The target was RNA polymerase subunit sigma-24 from Betaproteobacteria.

Target sequence: MDYFHELHKRTAVRREVQRLRPAMYRVACGWCHDPSLADDLVQEAVEKALRNAGQARDPERLQGWLYSILANCLRDHYRAVHVHEDVDALGESLEDGGAGPEELCSRGQTGRQVRRAVSRLPLGQRQVLILVDLEECSYAEVGEALRIPLGTVMSRLCRARATLRAALAAGLLAERTTRLRSVK

Starting minibinder sequence: MRRRRRRRRRRGSNSFFRQIVDYAADIIQDAASSGRSISPRALSKARKLINGDVASTDEAFDLLFQIVFLLF

Modelled complex:
Amino acid sequence: MDYFHELHKRTAVRREVQRLRPAMYRVACGWCHDPSLADDLVQEAVEKALRNAGQARDPERLQGWLYSILANCLRDHYRAVHVHEDVDALGESLEDGGAGPEELCSRGQTGRQVRRAVSRLPLGQRQVLILVDLEECSYAEVGEALRIPLGTVMSRLCRARATLRAALAAGLLAERTTRLRSVK
Amino acid sequence: MRRRRRRRRRRGSNSFFRQIVDYAADIIQDAASSGRSISPRALSKARKLINGDVASTDEAFDLLFQIVFLLF
């Protein structure tokens, strides 16, 4: 292997990291619902990707490879958190326990209910949902990134979507009912 | 004038669909009015939903989720 091949490989990874970094941040935020943690995870994943650029086998599959590194970073974080924190607190710590003043006030009420519903999804469903629906990754790409069979990608996506549809329908109905009652 | 009774089943198609579309339009307008940059992906999904380019109410809900996450 010559030096110019390795240089082109590292350049390709650096370019893809720069291009994909905003999406990696959105994905991390969707997975963990903690902007500070999301920023740390993305920074760690970027550093790992640049350090391990020689392990990127296919320039056309760099996106899935980067998401796999990000998923590993999150998994490692949760393993450390499980040693020191309650498992039930993970992914549910963002729940505010009900309707707050902001939830009752504006069009943002349904948006906050959607965020809460996503945060209550099991992590595996949340990870699939965010990669497929937010970043439009193929099912095969998600399966490689998360190291799960294609059938598991499809079933987790189906369950996640059903949960979110139920939450959205309930939120929209509640918003309509709240408006009628508050006018009276 | 008698119409087919199952045309435009409204269980999740008419009333919820319009509510989904109206909500999506409102959050896009609010984001634009506040000077926030709206990603091309969010705009593309919003355009698809608002134009009615969806096969079902389920797809409309799925698009609304995606728009909300891309904005917030």

All structures and effects on binding described here came from computational prediction, not from laboratory measurement.

Round 1 tested R41A/Q66L/F69W on the starting design, the initial template, and predicted binding was flat. Alanine lost R41's salt bridge to target E135 and hydrogen bond to the L134 backbone, but also removed a positive charge near target R26. L66 added contact with target L134, while W69 reached G30 and left V114. Gains and losses may have cancelled, and the template was kept.

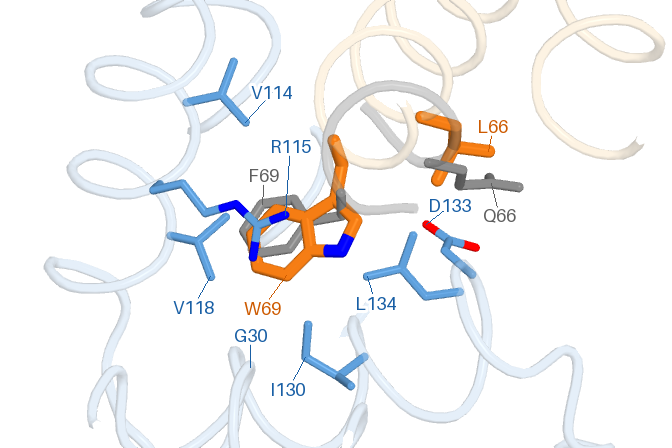
Binder changes F69W and Q66L, with old side chains in gray, new ones in orange, and target residues including G30, V118 and L134 in blue. Throughout, dashed lines are the polar contacts of just the one model drawn; the text goes by what most predictions agree on, which may be fewer bonds.

Round 2 compared D58Y/F65L with the template, and the predicted advantage went to the template by a wide margin. The variant could not be placed reliably on the target. D58 had formed a salt bridge with target R165, and F65 had sat among V114, V118, L129, D133 and L164. Leucine may have underfilled this largely hydrophobic pocket, although the two changes were not separated.

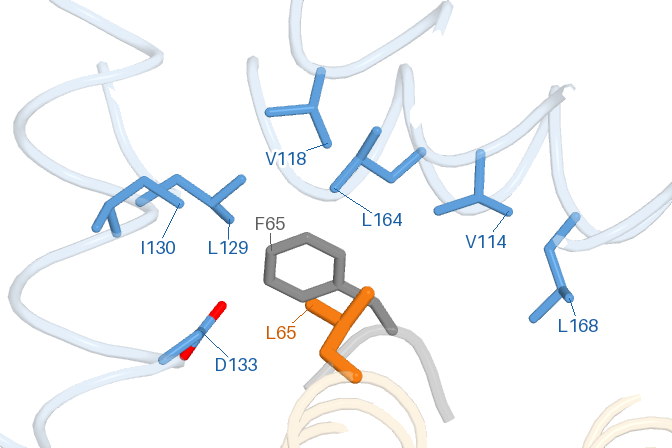
Binder change F65L with target V114, V118, L129 and L164.

In round 3, Q66H/F69T was classified as strongly affinity-reducing in the prediction. No dependable binding geometry emerged. In the template, Q66 lay against target D133, and F69 covered V114, R115, V118, I130 and L134. A small, polar threonine probably replaced that ring poorly, though histidine may have contributed.

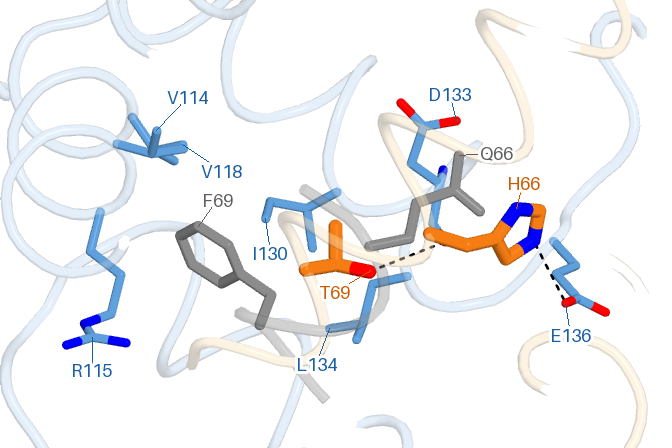
Binder changes F69T and Q66H with target V114, V118, D133 and L134.

For L70E/F72D in round 4, the call was that predicted binding went down. Position 70 only grazed target L134 before and after. D72 lost the hydrogen bond from the F72 backbone to target R115, and binder D30 lost its salt bridge to target R107. The new carboxylates found no steady partners, so they may have paid a desolvation cost for no return.

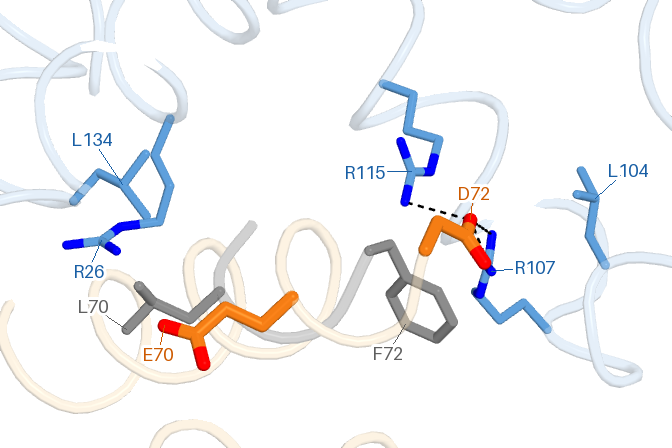
Binder changes F72D and L70E with target R107, R115 and L134.

Round 5 set R41D/F69L against the template, which held a large advantage in computed binding. The variant's placement was too uncertain to read contacts from. Aspartate would put a negative charge where R41 had paired with target E135, and leucine would cover less hydrophobic surface than F69. Either could have caused the loss.

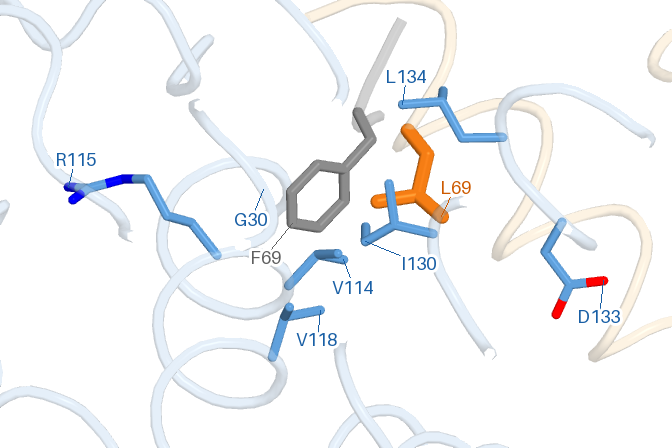
Binder change F69L with target V114, V118, I130 and L134.

The round 6 mutant, D26E/F65W, was predicted to be affinity-enhancing. The longer E26 kept the salt bridge to target R107 and added one to R179. W65 retained target L129, D133 and L164, and exchanged V114 and V118 for L134 and L168. Binder Y23 also gained a hydrogen bond to target E175. Both the larger ring and the added charge pairing plausibly helped, and this variant became the template.

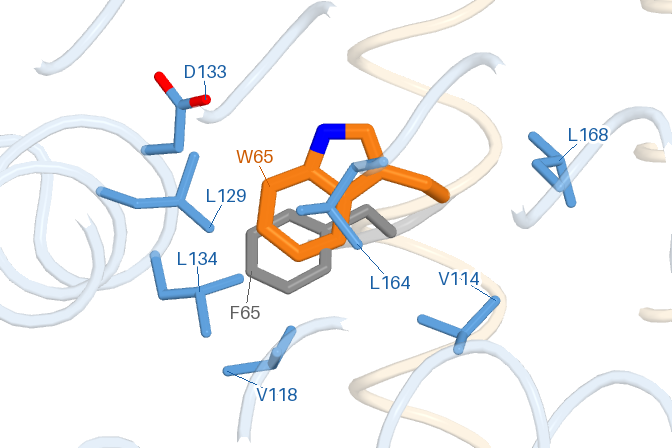
Binder change F65W with target L129, D133, L134, L164 and L168.

Round 7 introduced R41Y/L64N, and predicted binding fell sharply. Y41 still touched target E135 but lost the salt bridge and the hydrogen bond to the L134 backbone. N64 gave up leucine's contact with target L168. Since R41 had been removed without net cost in round 1, the lost hydrophobic contact at position 64 was a reasonable suspect, though it was not isolated.

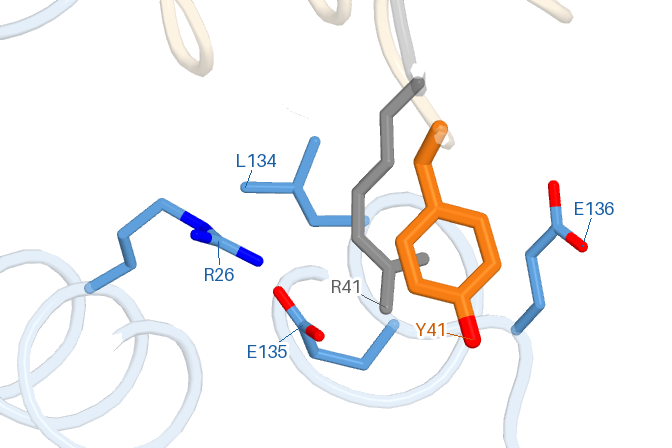
Binder change R41Y with target R26, L134, E135 and E136.

In round 8, E26Y/K45M versus the template ended with the template ahead in predicted binding. Y26 rested against target R107 but could not reproduce the salt bridges to R107 and R179. M45 lost lysine's salt bridge to target E136 and hydrogen bond to the D133 backbone. Binder R41 made new contacts but no longer paired with target E135. Together, these losses suggested that charge pairing mattered here.

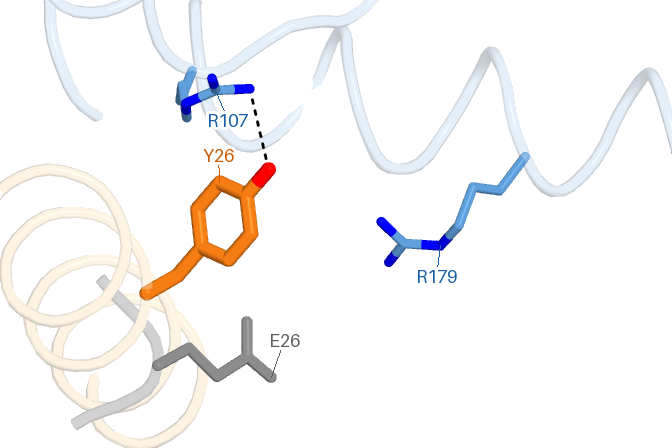
Binder change E26Y with target R107 and R179.

Round 9 tested Q66K/L70V, which the prediction classed as affinity-reducing. K66 touched target D133 and L134 as glutamine had, without gaining a salt bridge, and the shorter V70 lost the contact that L70 made with L134 in this template. Binder Y23, E26 and R41 also lost polar links to target E175, R107 and E135, respectively, hinting at a broader shift.

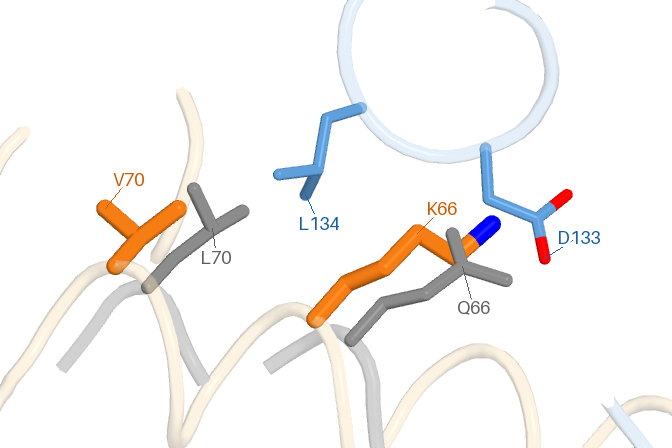
Binder changes Q66K and L70V with target D133 and L134.

With I27M/L70A in round 10, modelled binding was down. I27 had leaned on target R107 and L70 on target L134, and neither replacement held a steady contact. Alanine was probably too short, and flexible methionine may have settled less readily than branched isoleucine.

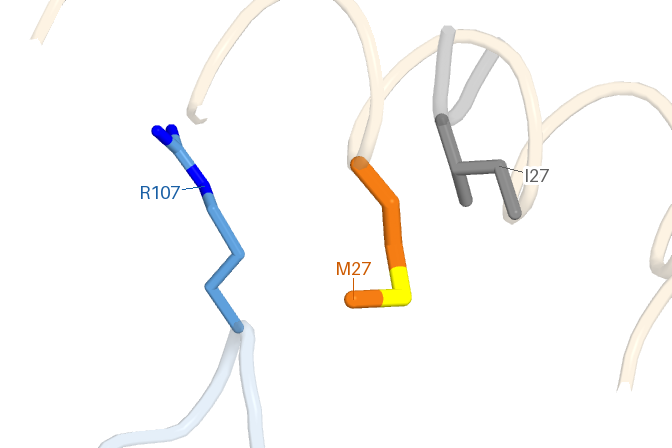
Binder change I27M with target R107.

Round 11 weighed F61Y/L70F against the template, and the binding prediction favored the template. Y61 met the same target residues as F61, namely R165, L168 and A169, and F70 still touched L134. The contacts did not explain the decline.

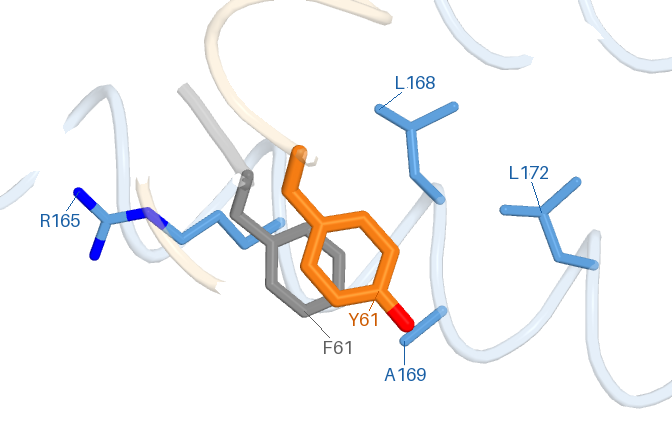
Binder change F61Y with target R165, L168, A169 and L172.

In round 12, K45R/D58N received a computed classification of affinity-enhancing. R45 kept the salt bridge to target E136 and hydrogen-bonded to the backbone of L134 as well as D133. N58 stayed against target R165 without the salt bridge, and binder R41 gained contact with target R26. Arginine's broad, hydrogen-donating guanidinium group may have outweighed the lost charge pair. Both changes entered the template.

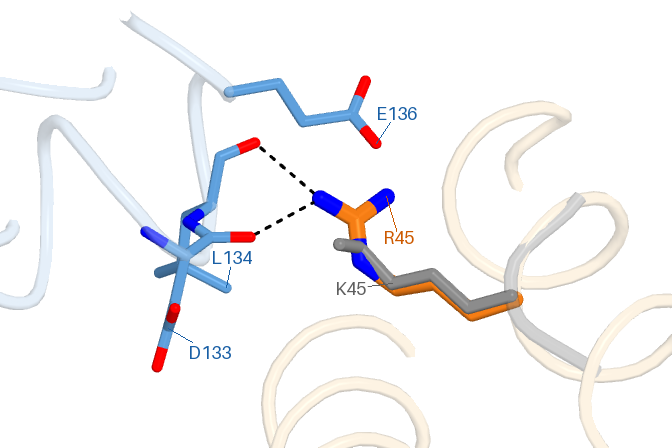
Binder change K45R with target D133, L134 and E136.

The call for Y23N/F61L/F69A in round 13 was a drop in predicted binding. N23 hydrogen-bonded to target T110 instead of E175. L61 lost target L168 and A169, A69 lost V114 and V118, and binder D62 parted from target R161. New contacts from binder F16 and Q19 apparently did not make up for the missing aromatic rings.

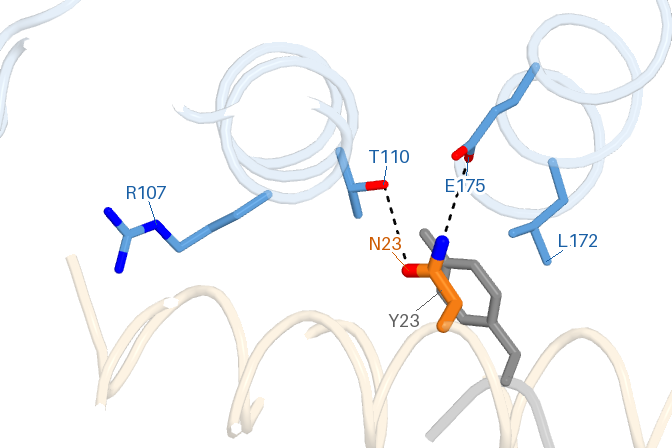
Binder change Y23N with target R107, T110, L172 and E175.

Round 14 compared Y23E/E26P/L64F with the template, and the expected advantage in binding lay with the template. E23 placed a negative charge beside target E175, where tyrosine had made a hydrogen bond. P26 lost the salt bridge to target R107 and, lacking a backbone amide hydrogen, may have strained the binder's second helix. F64 contacted target T110 instead of L168. Any of these could have contributed.

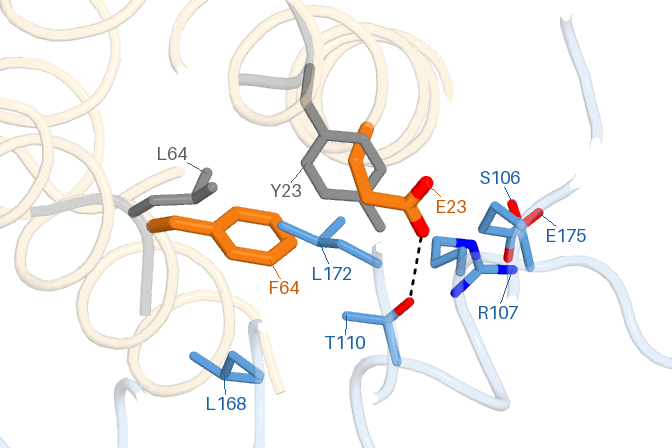
Binder changes Y23E and L64F with target T110, L168, L172 and E175.

The round 15 mutant, Y23K/F69Y/F72Q, was modelled as affinity-enhancing. K23 formed a salt bridge with target E175 and a hydrogen bond with S106 while staying against L172. Y69 preserved phenylalanine's contacts with target V114, V118 and L134. Q72 gave up F72's contact with target R107 but hydrogen-bonded to R115 and the G111 backbone. Binder F16 also reached target A169 and L172, and binder E26 bonded to S106. Better polar pairing around an intact hydrophobic core was a likely explanation, and all three changes were carried forward.

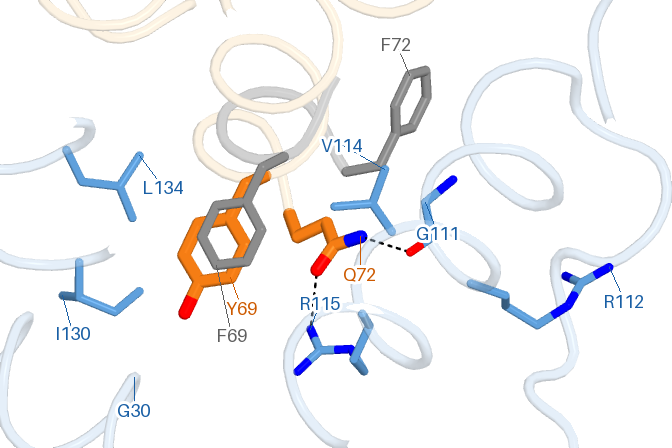
Binder changes F69Y and F72Q with target G111, V114, R115 and L134.

Round 16 introduced K23P/L71F, and predicted binding went down. P23 touched only target T110, abandoning S106, L172 and E175. L71 had merely brushed target R107, and F71 made no lasting contact. Binder F16, E26 and I27 also lost contacts, consistent with proline disturbing the second helix, although binder R41 gained some. The template was retained.

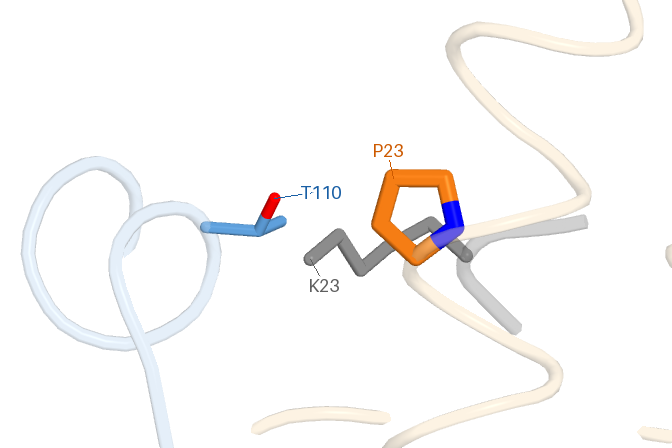
Binder change K23P with target T110, the old binder overlaid on the new pose.

The best design overall was the round 15 variant, which carried Y23K/D26E/K45R/D58N/F65W/F69Y/F72Q relative to the start. It was predicted to bind far better than the starting design, and its interface was modelled with confidence.

Final sequence: MRRRRRRRRRRGSNSFFRQIVDKAAEIIQDAASSGRSISPRALSRARKLINGDVASTNEAFDLLWQIVYLLQ

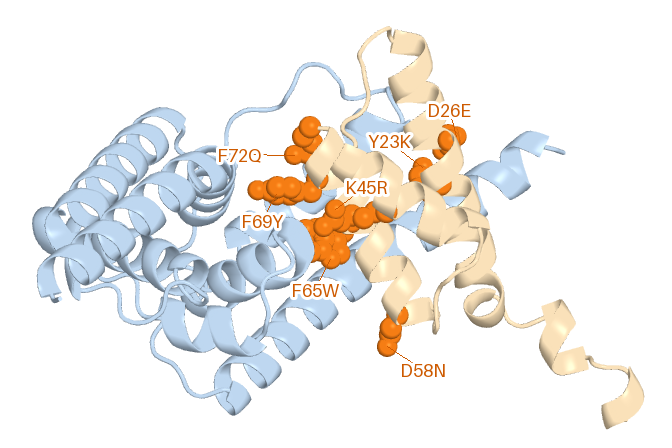
The whole final complex, with the target in pale blue, the binder in pale orange, and side chains that differ from the start as orange spheres.

Because changes were always tested in groups, preferences at single positions remained inferences. The predictions favored a hydrophobic core on the binder's fourth helix. There, F61 and L64 met target L168, W65 lay among target V114, L129, D133, L134 and L164, and an aromatic residue at 69 covered target V114, V118 and L134. Leucine was favored at binder position 70, where every replacement belonged to a variant predicted to bind less well.

Around that core, the predictions favored long polar side chains matched to their neighbors. These were lysine at binder position 23 for target E175, glutamate at 26 for target S106 and R179, arginine at 45 for target E136 and the nearby backbone, and glutamine at 72 for target G111 and R115. The salt bridges from binder positions 41 and 58 appeared more dispensable. On the binder, the predictions disfavored smaller, nonaromatic residues at 61, 65 and 69, asparagine or phenylalanine at 64, uncharged replacements at 26 and 45, acids facing target E135 or E175, and proline in the second helix.